# Fitting a nanobody to the edge of an archaeal protein

How do you hold on to a surface that is part exposed backbone, part grease and part polar side chains? Our target, an archaeal DUF424 family protein, poses that problem. Covering its hydrophobic patches means displacing water from the polar groups beside them, which then need new partners.

Here is the target: MSKQKEMYIKEHNLDSGLMVAVCDTELVGKCFVDGELKLEITEGFYKGEEVTEREVIASLKLATIANLVGKRAIKCAVDNNFIADANVIFVDGVPHAQMVKF

And here is our starting nanobody: QVQLQESGGGLEQPGGSLRLSCATSGVTFFISLMGWYRQAPGKQRELVATFKFFTLIIYADFVEGRFTISRDNAKNTVYLQMNGLRPEDTAVYYCHAKVLDLKDRETDDYWGQGTQVTVSS

We number each chain sequentially, without an antibody scheme. Every structure is computed, and every effect comes from a prediction of interface quality, with nothing measured.

At the start, the binder's CDR2 loop pairs backbone to backbone with target Glu36, Lys38 and Glu40, while CDR1 and CDR3 touch hydrophobic side chains. A script picks the swaps, always in the binder, and applies them to the best design so far, the current lead.

## 1. F30L + F54P + Y59R

Binder Phe30 rests on target Leu14, Met19 and Ile65, Phe54 touches target Met19 and Phe45, and Tyr59 pairs with target Glu36. When these swaps enter the starting design, predicted binding is greatly weakened.

Leu30 keeps only target Ile65 and Pro54 only target Phe45, while Arg59 retains the backbone bond. Uncovering target Met19 may be part of the cost.

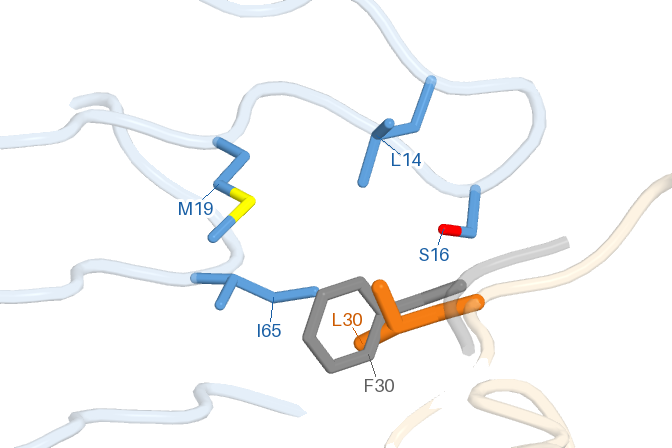
F30L beside target Leu14, Met19 and Ile65, with the old side chain gray, the new one orange and the target's residues blue. The close-ups each come from a single predicted structure, whose polar contacts are dashed; the text follows the consensus of the predictions, so the two can differ.

## 2. F30Y + S32N + L102F + E106G

We return to binder Phe30 on its hydrophobic patch. Binder Leu102 touches target Ile65, while Ser32 and Glu106 have no steady partners. For this variant, the interface is predicted to bind better, and it becomes the current lead.

Tyr30 keeps its patch, and both it and Asn32 hydrogen-bond to target Gln98. Binder Phe102 spreads across target Ser16, Thr64, Ile65, Val100 and Phe102; Gly106 merely grazes the target. Wider packing and new polar bonds could both contribute.

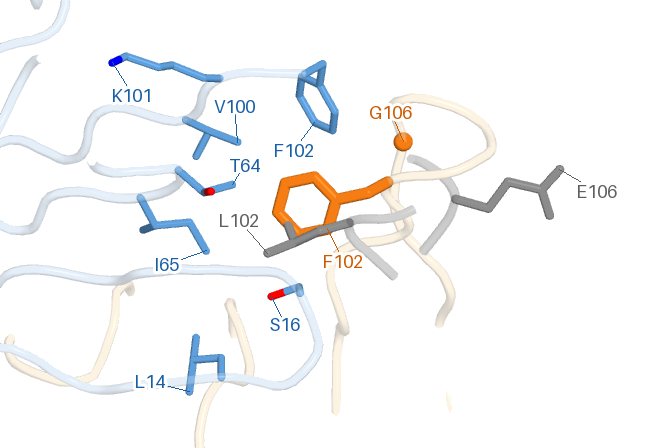
L102F + E106G with target Ser16, Thr64, Ile65, Val100 and Phe102.

## 3. I58R + D104R

Binder Ile58 lies against target Leu37, and Asp104 makes no lasting contact. For this binder, the pair hinders predicted binding, so we leave it behind.

Arg58 still touches target Leu37 and forms a salt bridge with target Glu36, but binder Leu56 shifts off target Leu39. Arg104 finds no partner. Perhaps the bridge cannot repay the disturbed packing.

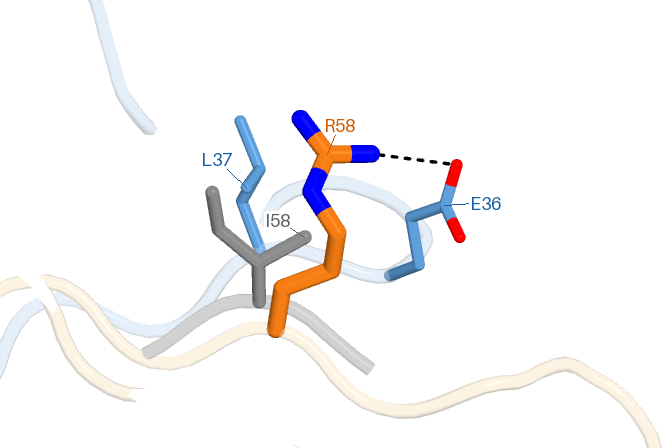
I58R beside target Glu36 and Leu37.

## 4. F29D + F54V

Binder Phe29 has no steady contact, and Phe54 now touches just target Phe45. With these swaps, the target is expected to find the binder a tighter partner, and we carry both forward.

Asp29 hydrogen-bonds to target Ser16, Val54 still reaches target Phe45, and binder Thr55 gains a bond to target Asn67. The added polar contacts may explain the gain, and position 54 apparently needs no ring.

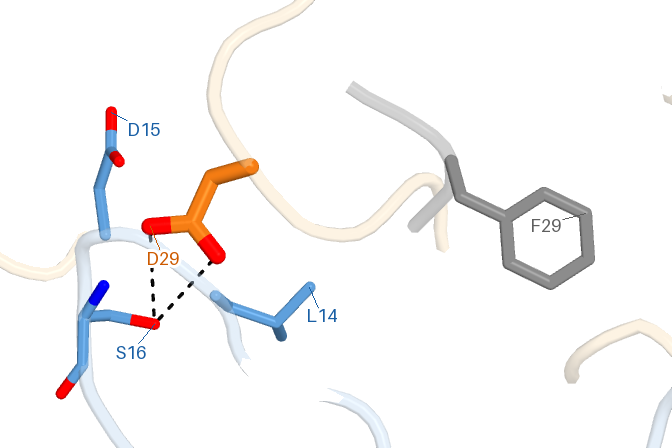
F29D near target Leu14, Asp15 and Ser16, with the old binder laid onto the new pose.

## 5. F53S + L56R

Binder Phe53 leans on target His96 and Gln98, and its backbone bonds to target Asn67. Leu56 touches target Leu39 and Ile89. The computed effect is strongly unfavorable, and the current lead stands.

No reliable bound arrangement emerges, so we have no new contacts to inspect. Placing a charge among hydrophobic neighbors is a plausible cause, though shrinking position 53 could matter too.

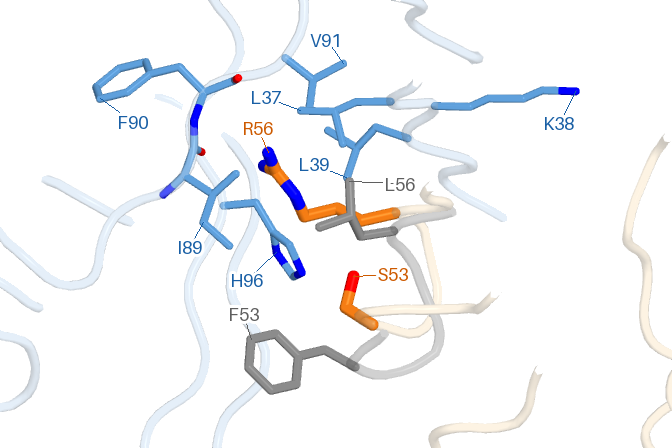
F53S + L56R laid onto the earlier pose, near target Leu39, Ile89 and His96.

## 6. D29W + I57D + Y59H

Binder Asp29 bonds to target Ser16. Ile57 and Tyr59 pair with the target backbone, and Ile57 also lies against target Lys38 and Glu40. So, this variant versus the current lead: it is predicted to bind far more weakly, and we drop it.

Its placement is uncertain. Aspartate forms strands poorly and could repel target Glu40 from position 57, but that swap is not isolated here.

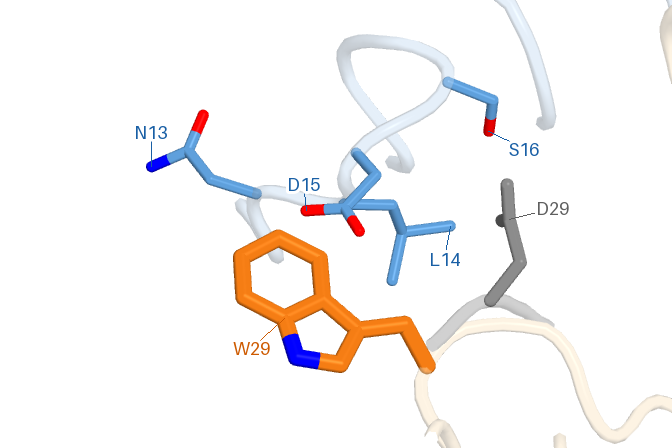
D29W laid onto the earlier pose, near target Leu14, Asp15 and Ser16.

## 7. D29Y + V54L + T55N + L56E

Binder Asp29 meets target Ser16, Val54 meets target Phe45, and Leu56 meets target Leu39 and Ile89. Thr55 hydrogen-bonds to target Glu40, Tyr46 and Asn67. When all four swaps enter the current lead, modelled binding falls sharply, and none is kept.

The complex cannot be modelled with confidence. Three consecutive changes, one adding a charge, may unsettle CDR2.

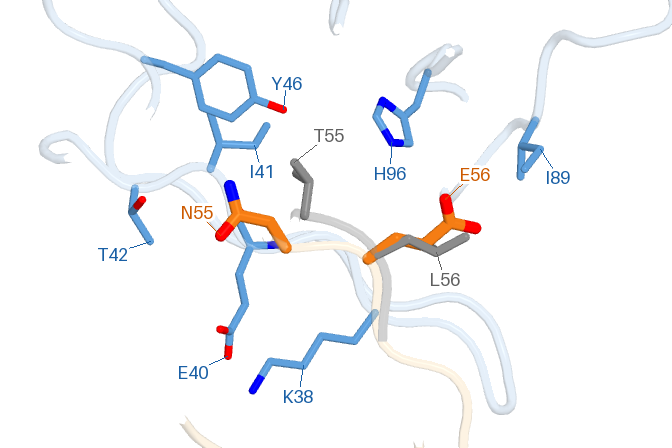
T55N + L56E laid onto the earlier pose, near target Glu40, Tyr46 and Ile89.

## 8. V54M + I58R + Y59R

Binder Val54, Ile58 and Tyr59 contact target Phe45, Leu37 and Glu36, respectively. This variant's interface is predicted to bind worse, leaving the current lead in place.

Those contacts survive, and Arg58 again forms a salt bridge with target Glu36. However, binder Tyr30 loses target Gln98, and Phe53 loses its bond to target Asn67. Both Arg58 designs suggest that a new bridge need not outweigh losses elsewhere.

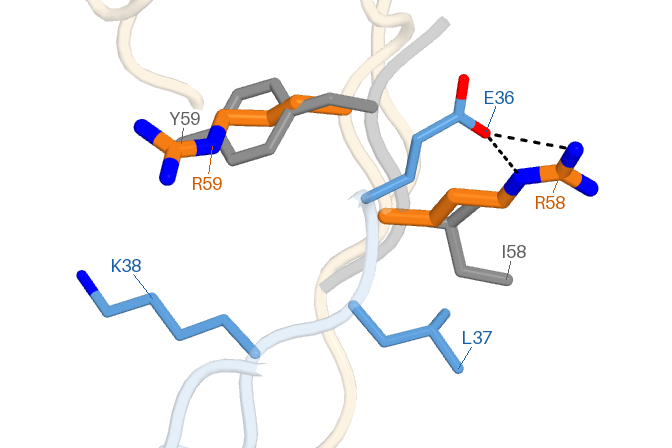
I58R + Y59R along target Glu36, Leu37 and Lys38.

## 9. Y30H + F53Q + D101N

Binder Tyr30 covers target Leu14, Met19, Ile65 and Gln98. Phe53 rests on target His96 and Gln98, and Asp101 brushes target Phe102. Together, these swaps help predicted binding, giving us a new current lead.

Gln53 hydrogen-bonds to target His96 and Gln98 while keeping the backbone bond to target Asn67. His30 retains only target Met19 and Ile65, and Asn101 stays marginal. Giving polar target residues a polar partner is the likeliest benefit, though we cannot separate the swaps.

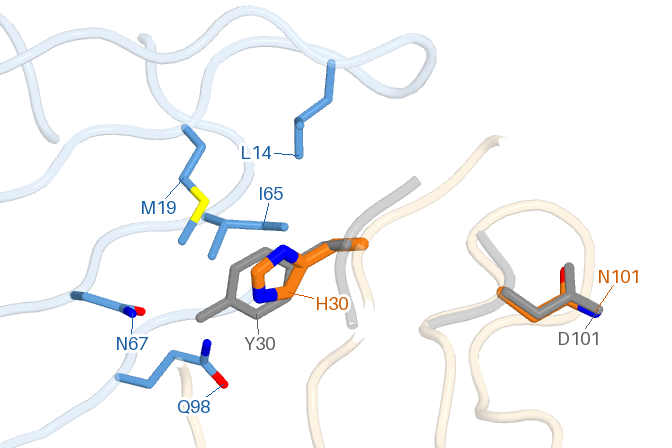
Y30H + D101N with target Leu14, Met19, Ile65 and Gln98.

## 10. N32R + T55I + L100I

Binder Asn32 bonds to target Gln98, Thr55 bonds to target Tyr46, and Leu100 touches target Ile65 and Val100. Build in these swaps, and the target is predicted to find a looser partner, so we set them aside.

Ile55 touches more residues, including target Val69, but has no hydroxyl for target Tyr46. Ile100 loses target Ile65, while Arg32 keeps its bond. Extra hydrophobic contact may be a poor trade for a well-placed hydrogen bond.

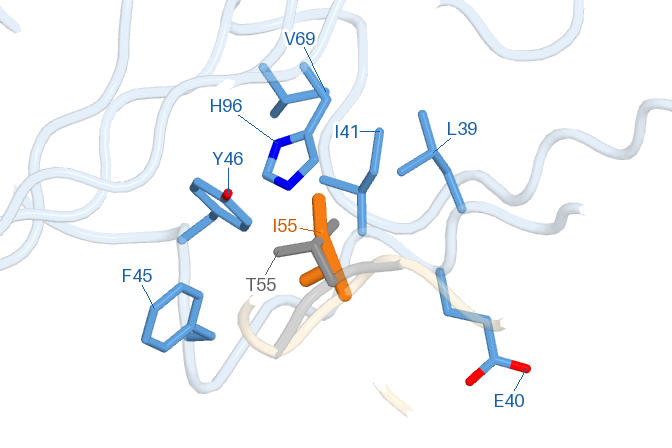
T55I among target Leu39, Tyr46, Val69 and His96.

## 11. N32Q + I57W

Binder Asn32 bonds to target Gln98, and Ile57 sits against target Lys38 and Glu40. The predicted effect is heavily unfavorable, and the current lead stays.

Both new residues keep those partners, with Trp57 now hydrogen-bonding to target Glu40. Elsewhere, binder His30 leaves target Met19, Gln53 loses bonds to target Asn67 and His96, and Asp29 approaches the like-charged target Asp15. The larger side chains may be shifting the whole binder.

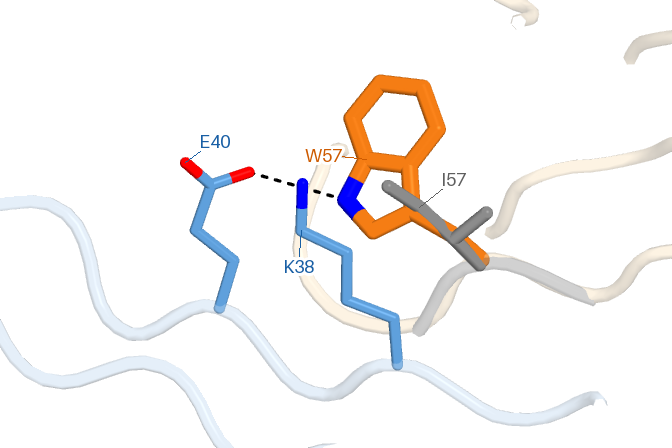
I57W beside target Lys38 and Glu40.

## 12. K52M + R105V

Binder Lys52 scarcely reaches target Ile89. Arg105 lies against target Phe102 and bonds to its backbone. Against the current lead, this variant is expected to bind more weakly, and it is not kept.

Met52 remains peripheral. Val105 preserves the packing without the hydrogen bond, and binder Gln53 loses its bond to target Asn67. Those missing bonds plausibly explain the decline.

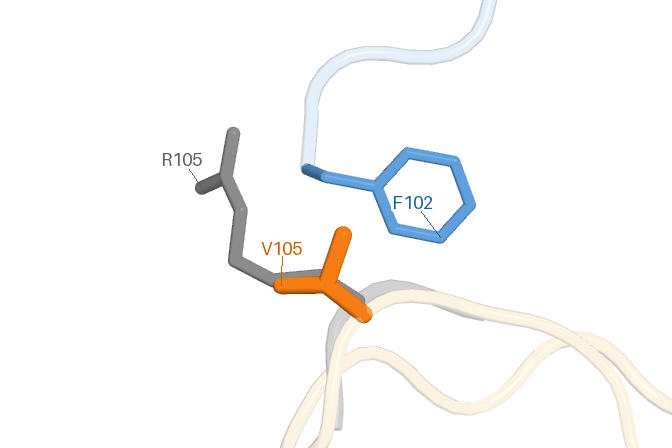
R105V beside target Phe102.

## 13. L56Y + F102Y

Binder Leu56 touches target Leu39, and binder Phe102 covers the patch around target Ile65 and Val100. When both become tyrosine, predicted binding is much weakened, so the current lead remains.

There is no trustworthy pose to explain why. Position 56 may lack room for a ring, or the hydroxyl at 102 may be costly to bury.

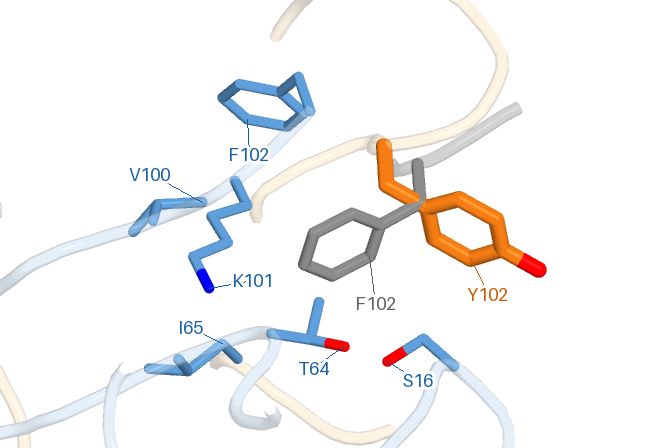
F102Y laid onto the earlier pose, near target Thr64, Ile65, Val100 and Phe102.

## 14. D29L + F102S

Binder Asp29 bonds to target Ser16, which binder Phe102 also touches as part of its broad patch. This interface is modelled to bind far worse, and we discard the design.

Ser102 touches only target Phe102, and Leu29 trades the hydrogen bond for contact with target Leu14 and Ser16. Binder His30 and Asn32 lose target Met19 and Gln98, respectively. Removing the ring probably contributes by leaving hydrophobic surface bare.

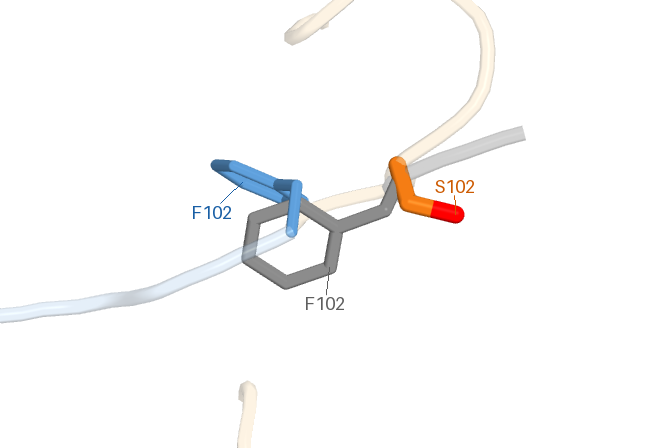
F102S beside target Phe102, with the old binder laid onto the new pose.

## 15. F51K + F102L + R105P

Binder Phe51 skims target Glu40, binder Phe102 occupies its patch, and Arg105 holds the target's terminal Phe102. This combination severely hinders predicted binding and is not carried forward.

The binder finds no convincing placement. Leucine at 102 reached less surface in the starting design, and proline cannot reproduce arginine's hydrogen bonding, so a loosened CDR3 is a reasonable guess.

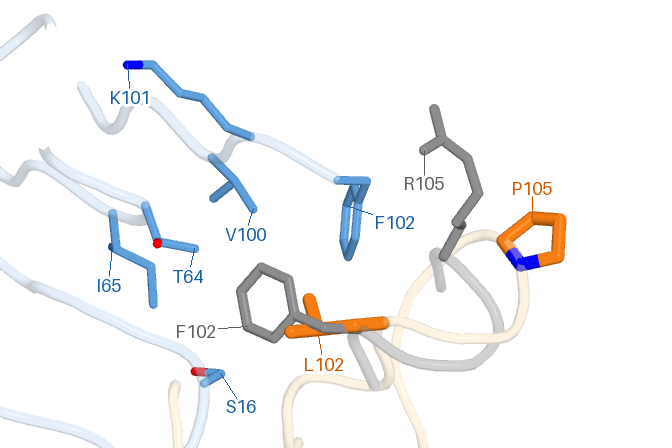
F102L + R105P laid onto the earlier pose, near target Ile65, Val100 and Phe102.

## 16. N32Q + Y59F + R105F

Binder Asn32, Tyr59 and Arg105 hydrogen-bond to target Gln98, Glu36 and Phe102, respectively. With these swaps, the target is expected to find a far looser partner, and the current lead is unchanged.

The pose is too uncertain to supply an explanation. Phenylalanine at 105 has no side-chain donor, and Gln32 appeared in another weakened design, but neither is tested alone.

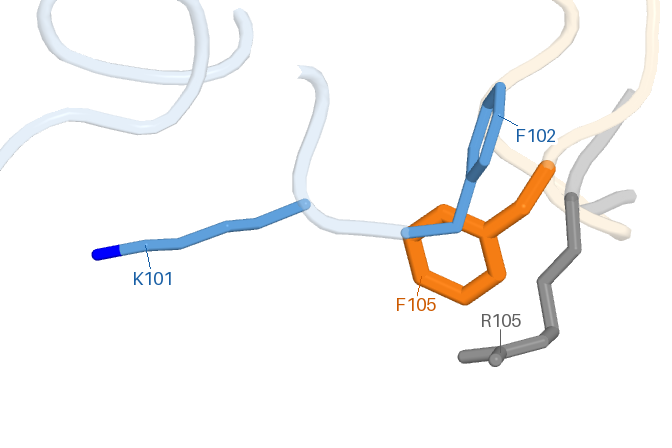
R105F laid onto the earlier pose, near target Lys101 and Phe102.

## What this target wants

The best is design 9, which also carries swaps from designs 2 and 4. Its modelled interface is confident, and its predicted binding is far better than at the start.

Here is its sequence: QVQLQESGGGLEQPGGSLRLSCATSGVTDHINLMGWYRQAPGKQRELVATFKQVTLIIYADFVEGRFTISRDNAKNTVYLQMNGLRPEDTAVYYCHAKVLNFKDRGTDDYWGQGTQVTVSS

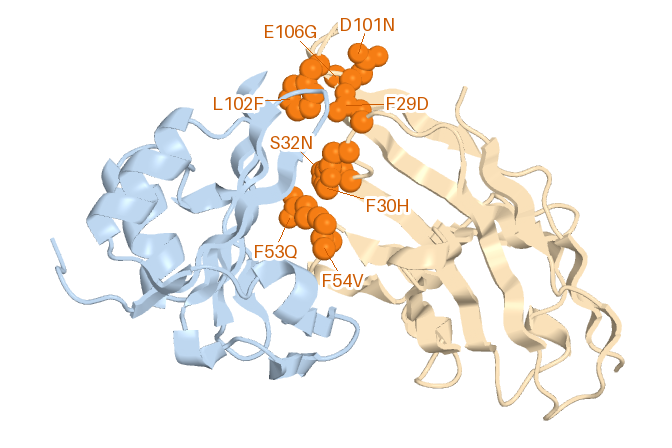
The final complex, with the target pale blue, the binder pale orange and side chains that differ from the start as orange spheres.

Every swap came with others, so these preferences are inferences. The predictions favor a CDR2 that pairs with the target's edge through binder positions 55, 57 and 59. They favor aliphatic side chains at 56 to 58, threonine at 55 for target Tyr46, and a hydrophobic residue at 54, where valine suffices.

Around that strand, they favor polar partners for polar groups: binder Asp29 for target Ser16, Asn32 for target Gln98, and Gln53 for target His96 and Gln98. For the hydrophobic surface, they favor a ring at binder position 30 over target Met19, and binder Leu100 and Phe102 over target Ile65 and Val100, with Arg105 holding the target's last residue.

They discourage charges or bulky rings within binder positions 56 to 58, replacing binder Phe102 or Arg105, and gaining one attractive contact at the expense of the surrounding network.